# Fitting a two-helix minibinder to ComGG

The site on ComGG, a competence protein from Bacillus subtilis, poses a problem of mixed chemistry. A long helix presents charged, amide, aromatic and aliphatic side chains in close succession, with more aromatic rings on the flanking strands and loops. A binder has to cover this surface while compensating for the water it strips from polar groups.

The target sequence is: QYISRCMFEKETKELYIGENLLQNGVLLSIRHVLEERKGQEGTQQFLYGRVSYYIHDTSIKEQKEINLRVSTDSGTERTAQIVFDQKQKKLLRWTE

The starting binder, 65 residues long, is: MSRTEELVKIWKDIFKIAMEIVNELLDKLKGDEEASRAFLALAGELFERNDKLFEELMKIVKALE

Co-folded model of the target and the binder:
Amino acid sequence: QYISRCMFEKETKELYIGENLLQNGVLLSIRHVLEERKGQEGTQQFLYGRVSYYIHDTSIKEQKEINLRVSTDSGTERTAQIVFDQKQKKLLRWTE
Amino acid sequence: MSRTEELVKIWKDIFKIAMEIVNELLDKLKGDEEASRAFLALAGELFERNDKLFEELMKIVKALE
Repeated sequence: QYISRCMFEKETKELYIGENLLQNGVLLSIRHVLEERKGQEGTQQFLYGRVSYYIHDTSIKEQKEINLRVSTDSGTERTAQIVFDQKQKKLLRWTE
Repeated sequence: MSRTEELVKIWKDIFKIAMEIVNELLDKLKGDEEASRAFLALAGELFERNDKLFEELMKIVKALE
């Protein structure tokens, strides 16, 4: 039972780290859009892993579709997609 | 370092990074009160999710001690 608890702790720690990296990526991509930076992508290394994002235009001019990828230092990968409205400055959708 | 102390360190590292990003974005939104409020609401929701995960992780870690 101790071994099972240690593996569960490890998995939960990875979920916690991955969730935080993903949230960091969402915030960074929103910053990119609001700053009107050139380019459609970005990447950032953080203490426990790396995030990257790609920004796509949609048929609605003010709305950006952003695909995010997270890679923890221990090798866990996660992806997500958001839709951000830059005029309303609101997150309209988050899909994992 | 104990498992609990290690977990608190991870929490502090992650929170510091998150707050740096939030502060940078709030600075860029300075003067736009509606946008600042919406962003703070988003950040609050994200921190709430993180708190729930951290509490679960702490329960697991304490069970190993």

All structures and changes in binding described here are computed predictions, and none has been checked by experiment. Each variant is built on the best design so far and compared with it.

## The start of helix 1

With Arg3→Leu, the binder is predicted to hold more tightly than the starting design. Arg3 forms a hydrogen bond to target Tyr2 and a salt bridge with Glu9, whereas leucine lies against target Glu9, Thr12 and Lys13. Binder Glu6 also gains contact with target Lys13, and binder Leu7 with Thr12 and Lys13, suggesting that this end of the helix seats more snugly. Leu3 is carried forward.

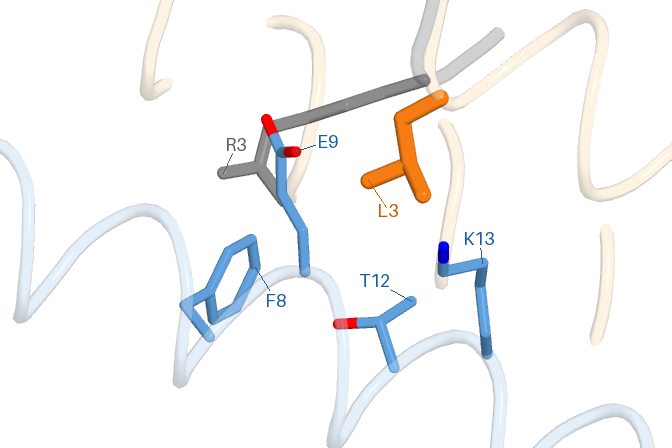
Arg3→Leu near target Phe8, Glu9, Thr12 and Lys13, with the old binder overlaid on the new pose, the old side chain gray, the new one orange and target residues blue. These views use one predicted model apiece and draw its polar contacts as dashes; the description keeps to bonds found in a majority of the models.

For Ile10→Trp + Asp13→Thr, predicted affinity falls steeply. Ile10 normally fits among target Lys13, Tyr16, Ile17 and Tyr48, while Asp13 rests against target Leu47 and hydrogen-bonds to Tyr48. The variant cannot be placed reliably on the target, so its contacts are unknown. Crowding by the indole and loss of the carboxylate are both plausible causes, and neither substitution is kept.

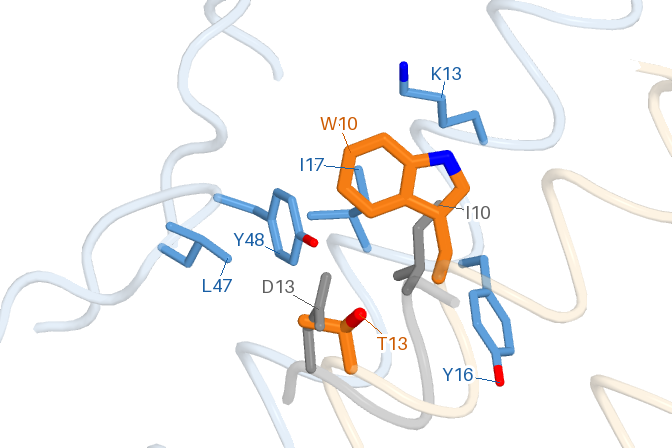
Ile10→Trp + Asp13→Thr with target Lys13, Tyr16, Ile17, Leu47 and Tyr48.

## Around target Tyr16 and Trp94

Introducing Arg49→Tyr + Leu57→Glu severely impairs modelled binding. On binder helix 2, Arg49 makes salt bridges with target Glu19 and Glu96 and leans on Trp94, and binder Leu57 covers target Thr12 and Tyr16. No dependable complex emerges for the variant, which is dropped. Removing a positive charge while adding a negative one may suit this acidic neighbourhood poorly, but the two effects cannot be separated.

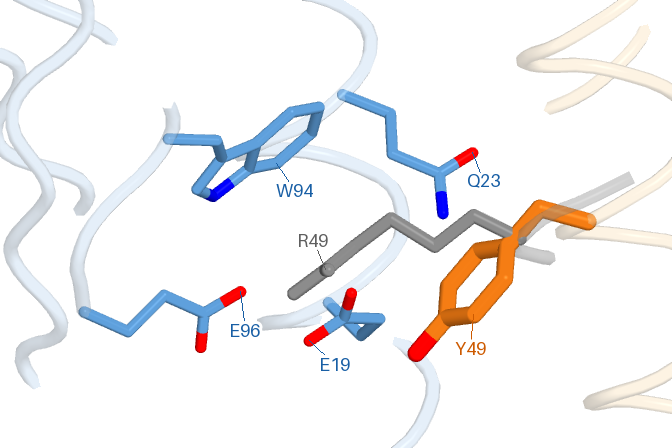
Arg49→Tyr with target Glu19, Gln23, Trp94 and Glu96.

Trp11→Asp + Ile14→Leu greatly weakens computed affinity and is set aside. Beforehand, Trp11 touches target Tyr16, and Ile14 touches target Asn20 and Tyr48; afterwards, the arrangement is too uncertain to read. Partly burying an aspartate could be costly, or leucine's different branching could fit badly.

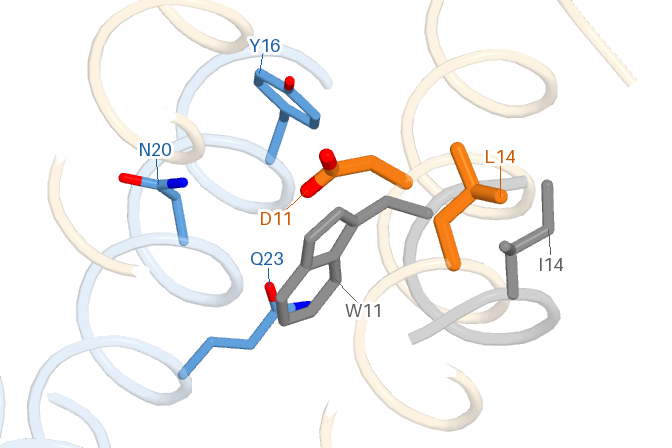
Trp11→Asp + Ile14→Leu near target Tyr16, Asn20 and Gln23, with the old binder overlaid on the new pose.

Glu6→Ala + Leu46→Gly is expected to weaken binding sharply. It removes both the glutamate that pairs with target Lys13 and the leucine that sits against target Val26, Leu27 and Trp94. Glycine would leave a hollow in that hydrophobic patch and tends to destabilize helices. With two changes and no trustworthy placement, however, the blame stays unassigned. Glu6 and Leu46 remain in the binder.

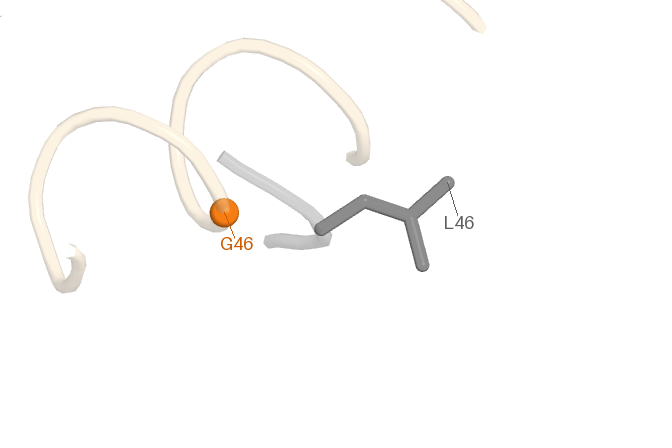
Leu46→Gly, with the old binder overlaid on the new pose.

## Along the middle and far end of the target helix

Ala18→Gln + Leu25→Trp is predicted to be on par with the best design so far. Ala18 only grazes target Asn24 and Leu27, while glutamine hydrogen-bonds to target Gln23. Tryptophan keeps the leucine's contacts with target Arg31 and Leu34 and adds Ile30. Packing shifts elsewhere, with binder Ile21 gaining target Asn24 and Phe46 but losing Leu28, so gains and losses may cancel. The pair is not retained.

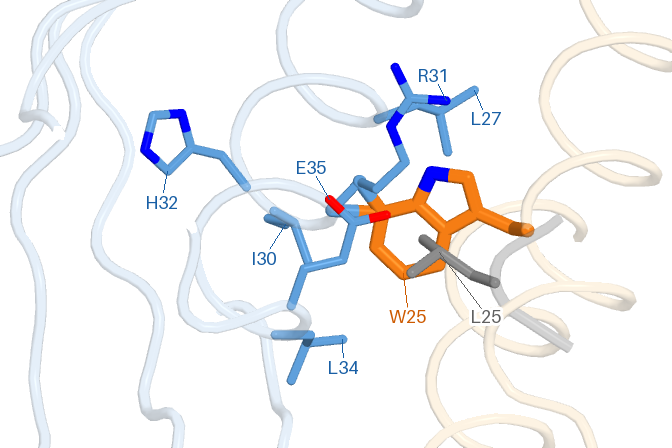
Leu25→Trp with target Leu27, Ile30, Arg31, Leu34 and Glu35.

For Trp11→Asn + Ile14→Asn, predicted affinity rises by a large margin. Asn11 still lies against target Tyr16 and now hydrogen-bonds to it. Asn14 keeps contact with target Asn20 but leaves Tyr48, and binder Ile21 picks up target Asn24 and Phe46. Set beside the aspartate and leucine pair, this suggests that compact, neutral polar groups suit this stretch, though either position could be responsible. Both substitutions go forward.

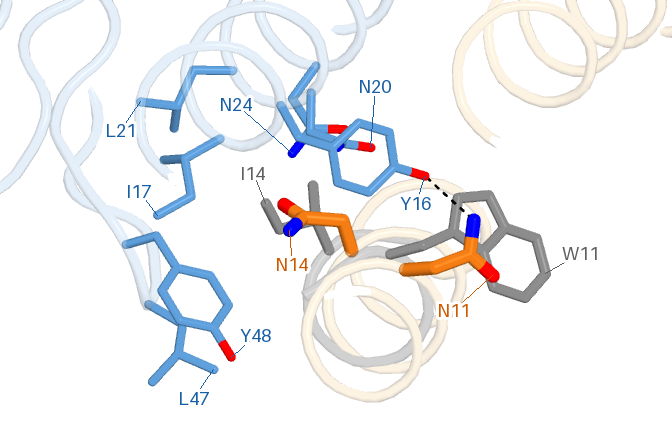
Trp11→Asn + Ile14→Asn with target Tyr16, Ile17, Asn20, Asn24 and Tyr48.

Added to this binder, Ile17→Glu + Lys28→Ile improves modelled binding, and both are adopted. Glu17 preserves the packing against target Phe46 and adds a hydrogen bond to the backbone of target Leu47, a natural combination for a side chain with a hydrocarbon stem and an acceptor tip. Ile28 touches target Glu35, as the lysine does. Binder Asn14 also gains hydrogen bonds to target Asn20 and Asn24, so the benefit may be spread over several positions.

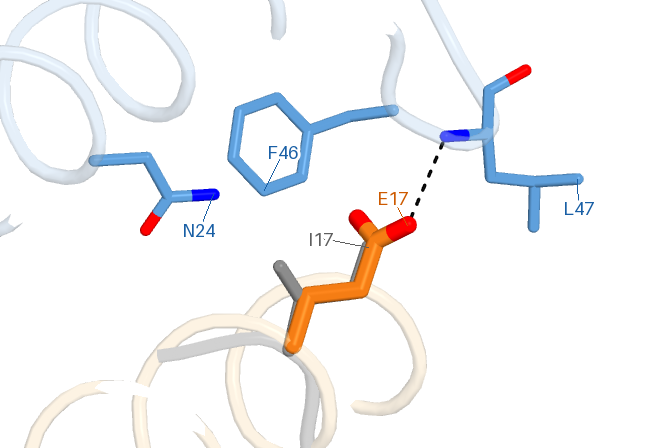
Ile17→Glu with target Asn24, Phe46 and Leu47.

Asn14→Thr + Leu42→Phe leaves computed affinity about where it is. Threonine keeps the hydrogen bond to target Asn20, loses that to Asn24 and touches Tyr48. Leu42 nestles among target Ile30, Phe84, Lys90 and Leu91; phenylalanine retains only Leu91 of these and reaches Trp94. This looks like an even exchange, and the best design so far stands.

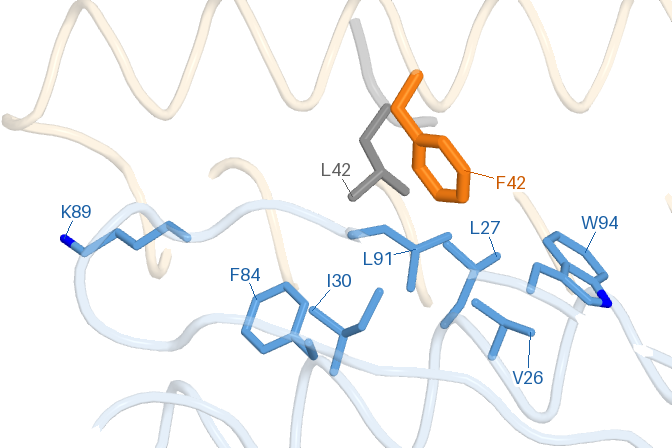
Leu42→Phe with target Ile30, Phe84, Lys89, Leu91 and Trp94.

Asp13→Tyr + Ala38→Arg is expected to weaken binding and is not kept. Tyr13 still touches target Leu47 but loses both the packing and the hydrogen bond to Tyr48. Arg38 simply meets target Lys89, as alanine does, while bringing another positive charge. Both variants that replace binder Asp13 fare worse, which points to its bond with target Tyr48, although each carries a second substitution.

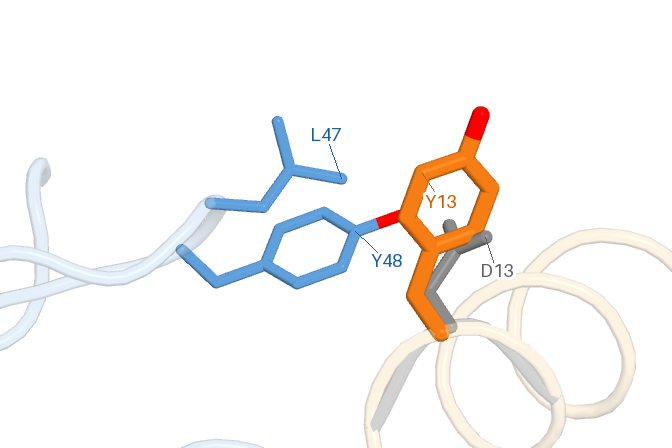
Asp13→Tyr with target Leu47 and Tyr48.

## Near the binder's termini

With Leu57→Tyr + Leu64→Phe, the binder is predicted to hold about as tightly as the best design so far. Tyr57 adds target Leu15 to the existing contacts with Thr12 and Tyr16. Phe64 stays against target Phe8, and its backbone hydrogen-bonds to target Arg5. Binder Leu3 and Leu7 each lose some packing, perhaps offsetting what the rings add. The leucines stay.

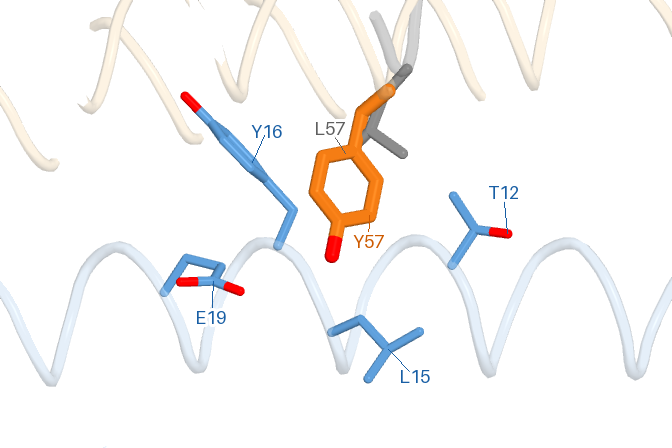
Leu57→Tyr with target Thr12, Leu15, Tyr16 and Glu19.

For Leu3→Lys + Leu64→Glu, predicted affinity stays level. Leu3 spreads across target Phe8, Glu9, Thr12 and Lys13, whereas lysine contacts only Glu9, forming a salt bridge. Binder residue 64 shifts from target Phe8 to Met7, with its new negative charge near Glu9. The salt bridge may compensate for lost packing, so leucine does not appear essential at either end. The variant is not adopted.

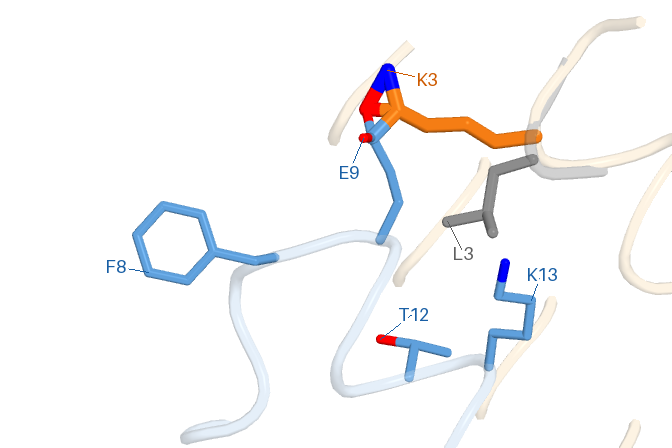
Leu3→Lys with target Phe8, Glu9, Thr12 and Lys13.

## The amide cluster and its flanks

Introducing Asn14→Ser + Ala18→Ser slightly improves modelled binding. Ser14 remains against target Asn20 but gives up the asparagine's hydrogen bonds to Asn20 and Asn24. A turn along, Ser18 hydrogen-bonds to target Gln23 and Asn24, which alanine hardly reaches. A small hydroxyl may satisfy these amides without crowding them, though the gain belongs to the pair. Both serines are carried forward.

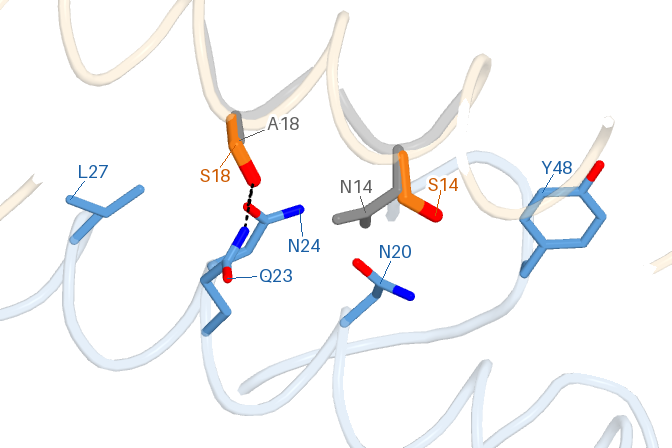
Asn14→Ser + Ala18→Ser with target Asn20, Gln23, Asn24, Leu27 and Tyr48.

Asn50→Thr + Leu57→Ser leaves computed affinity essentially unchanged and is not retained. Asn50 hydrogen-bonds to target Tyr16, Asn20 and Gln23; threonine keeps the Gln23 bond and lies against Glu19, Asn20 and Gln23. Ser57 scarcely brushes target Thr12 and Tyr16, which leucine covers. New packing by binder Glu24, Leu25 and Ile28 may compensate, but the contacts do not fully explain the tolerance.

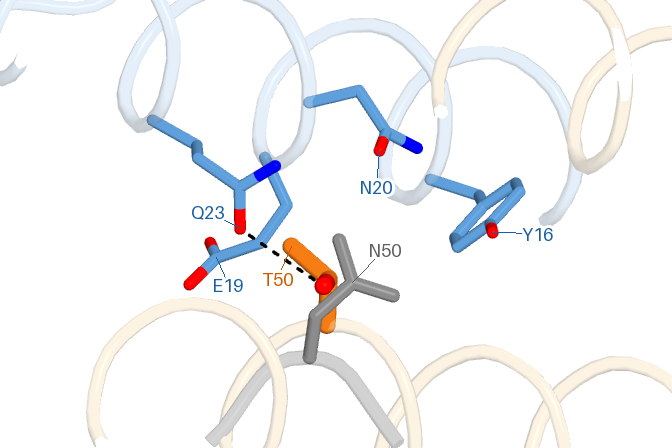
Asn50→Thr with target Tyr16, Glu19, Asn20 and Gln23.

Asn11→Gly + Arg49→Lys is expected to leave binding much as it is. Glycine loses the hydrogen bond and most contact with target Tyr16. Lysine preserves the salt bridges to target Glu19 and Glu96 without touching Trp94. Charge may therefore be what counts at binder position 49, and the Asn11 hydrogen bond seems unlikely to explain the earlier large gain alone. Neither substitution goes forward.

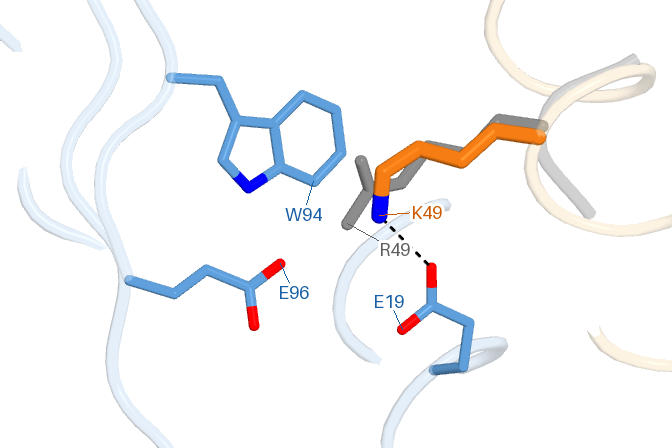
Arg49→Lys with target Glu19, Trp94 and Glu96.

The Lys9→Val variant is predicted to be on par with the best design so far. Both side chains merely skim target Tyr48, so this position probably lies too far out to matter much. The binder keeps Lys9.

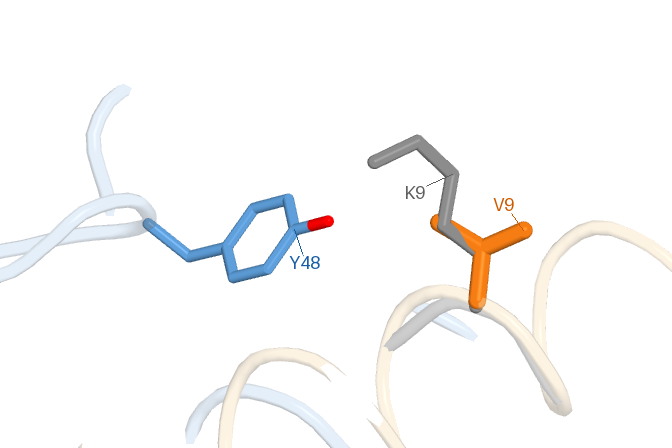
Lys9→Val with target Tyr48.

## The interface as a whole

The best design overall combines Arg3→Leu + Trp11→Asn + Ile14→Ser + Ile17→Glu + Ala18→Ser + Lys28→Ile. It ranks far above the start in predicted binding, and its interface is modelled with confidence.

Its sequence is: MSLTEELVKINKDSFKESMEIVNELLDILKGDEEASRAFLALAGELFERNDKLFEELMKIVKALE

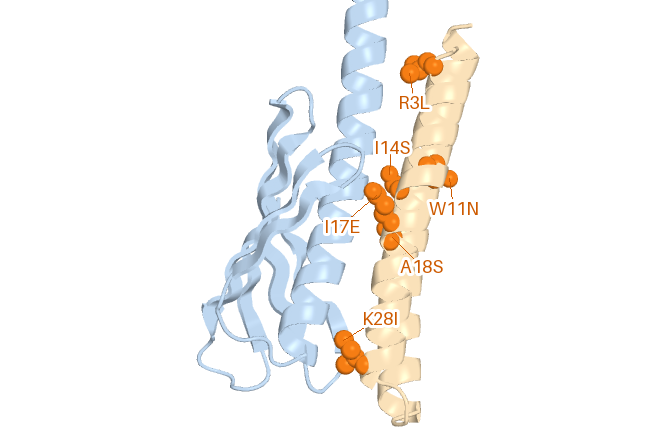
The whole final complex, with the target pale blue, the binder pale orange and side chains that differ from the start as orange spheres.

The predictions favor a binder whose polarity follows the target's. In the centre, that means compact, uncharged residues at binder positions 11, 14 and 18, facing target Tyr16, Asn20, Gln23 and Asn24. On either side, the best design uses aliphatic packing: binder Leu3, Leu7 and Ile10 along the early target helix, and binder Ile21, Leu25, Leu42 and Leu46 over the surface around target Leu27, Ile30 and Trp94.

Binder charges are favored where they have partners: Asp13 with target Tyr48, Glu17 with the target Leu47 backbone, Glu6 with target Lys13, and arginine or lysine at 49 with target Glu19 and Glu96. Because most substitutions come in pairs, these assignments remain inferences.

Larger aromatics at binder positions 25, 42, 57 and 64 bring no predicted advantage in the pairs tried. The predictions argue against combinations that put tryptophan at 10, glycine at 46 or an acid at 11 or 57, or that remove the binder's Asp13 or its positive charge at 49.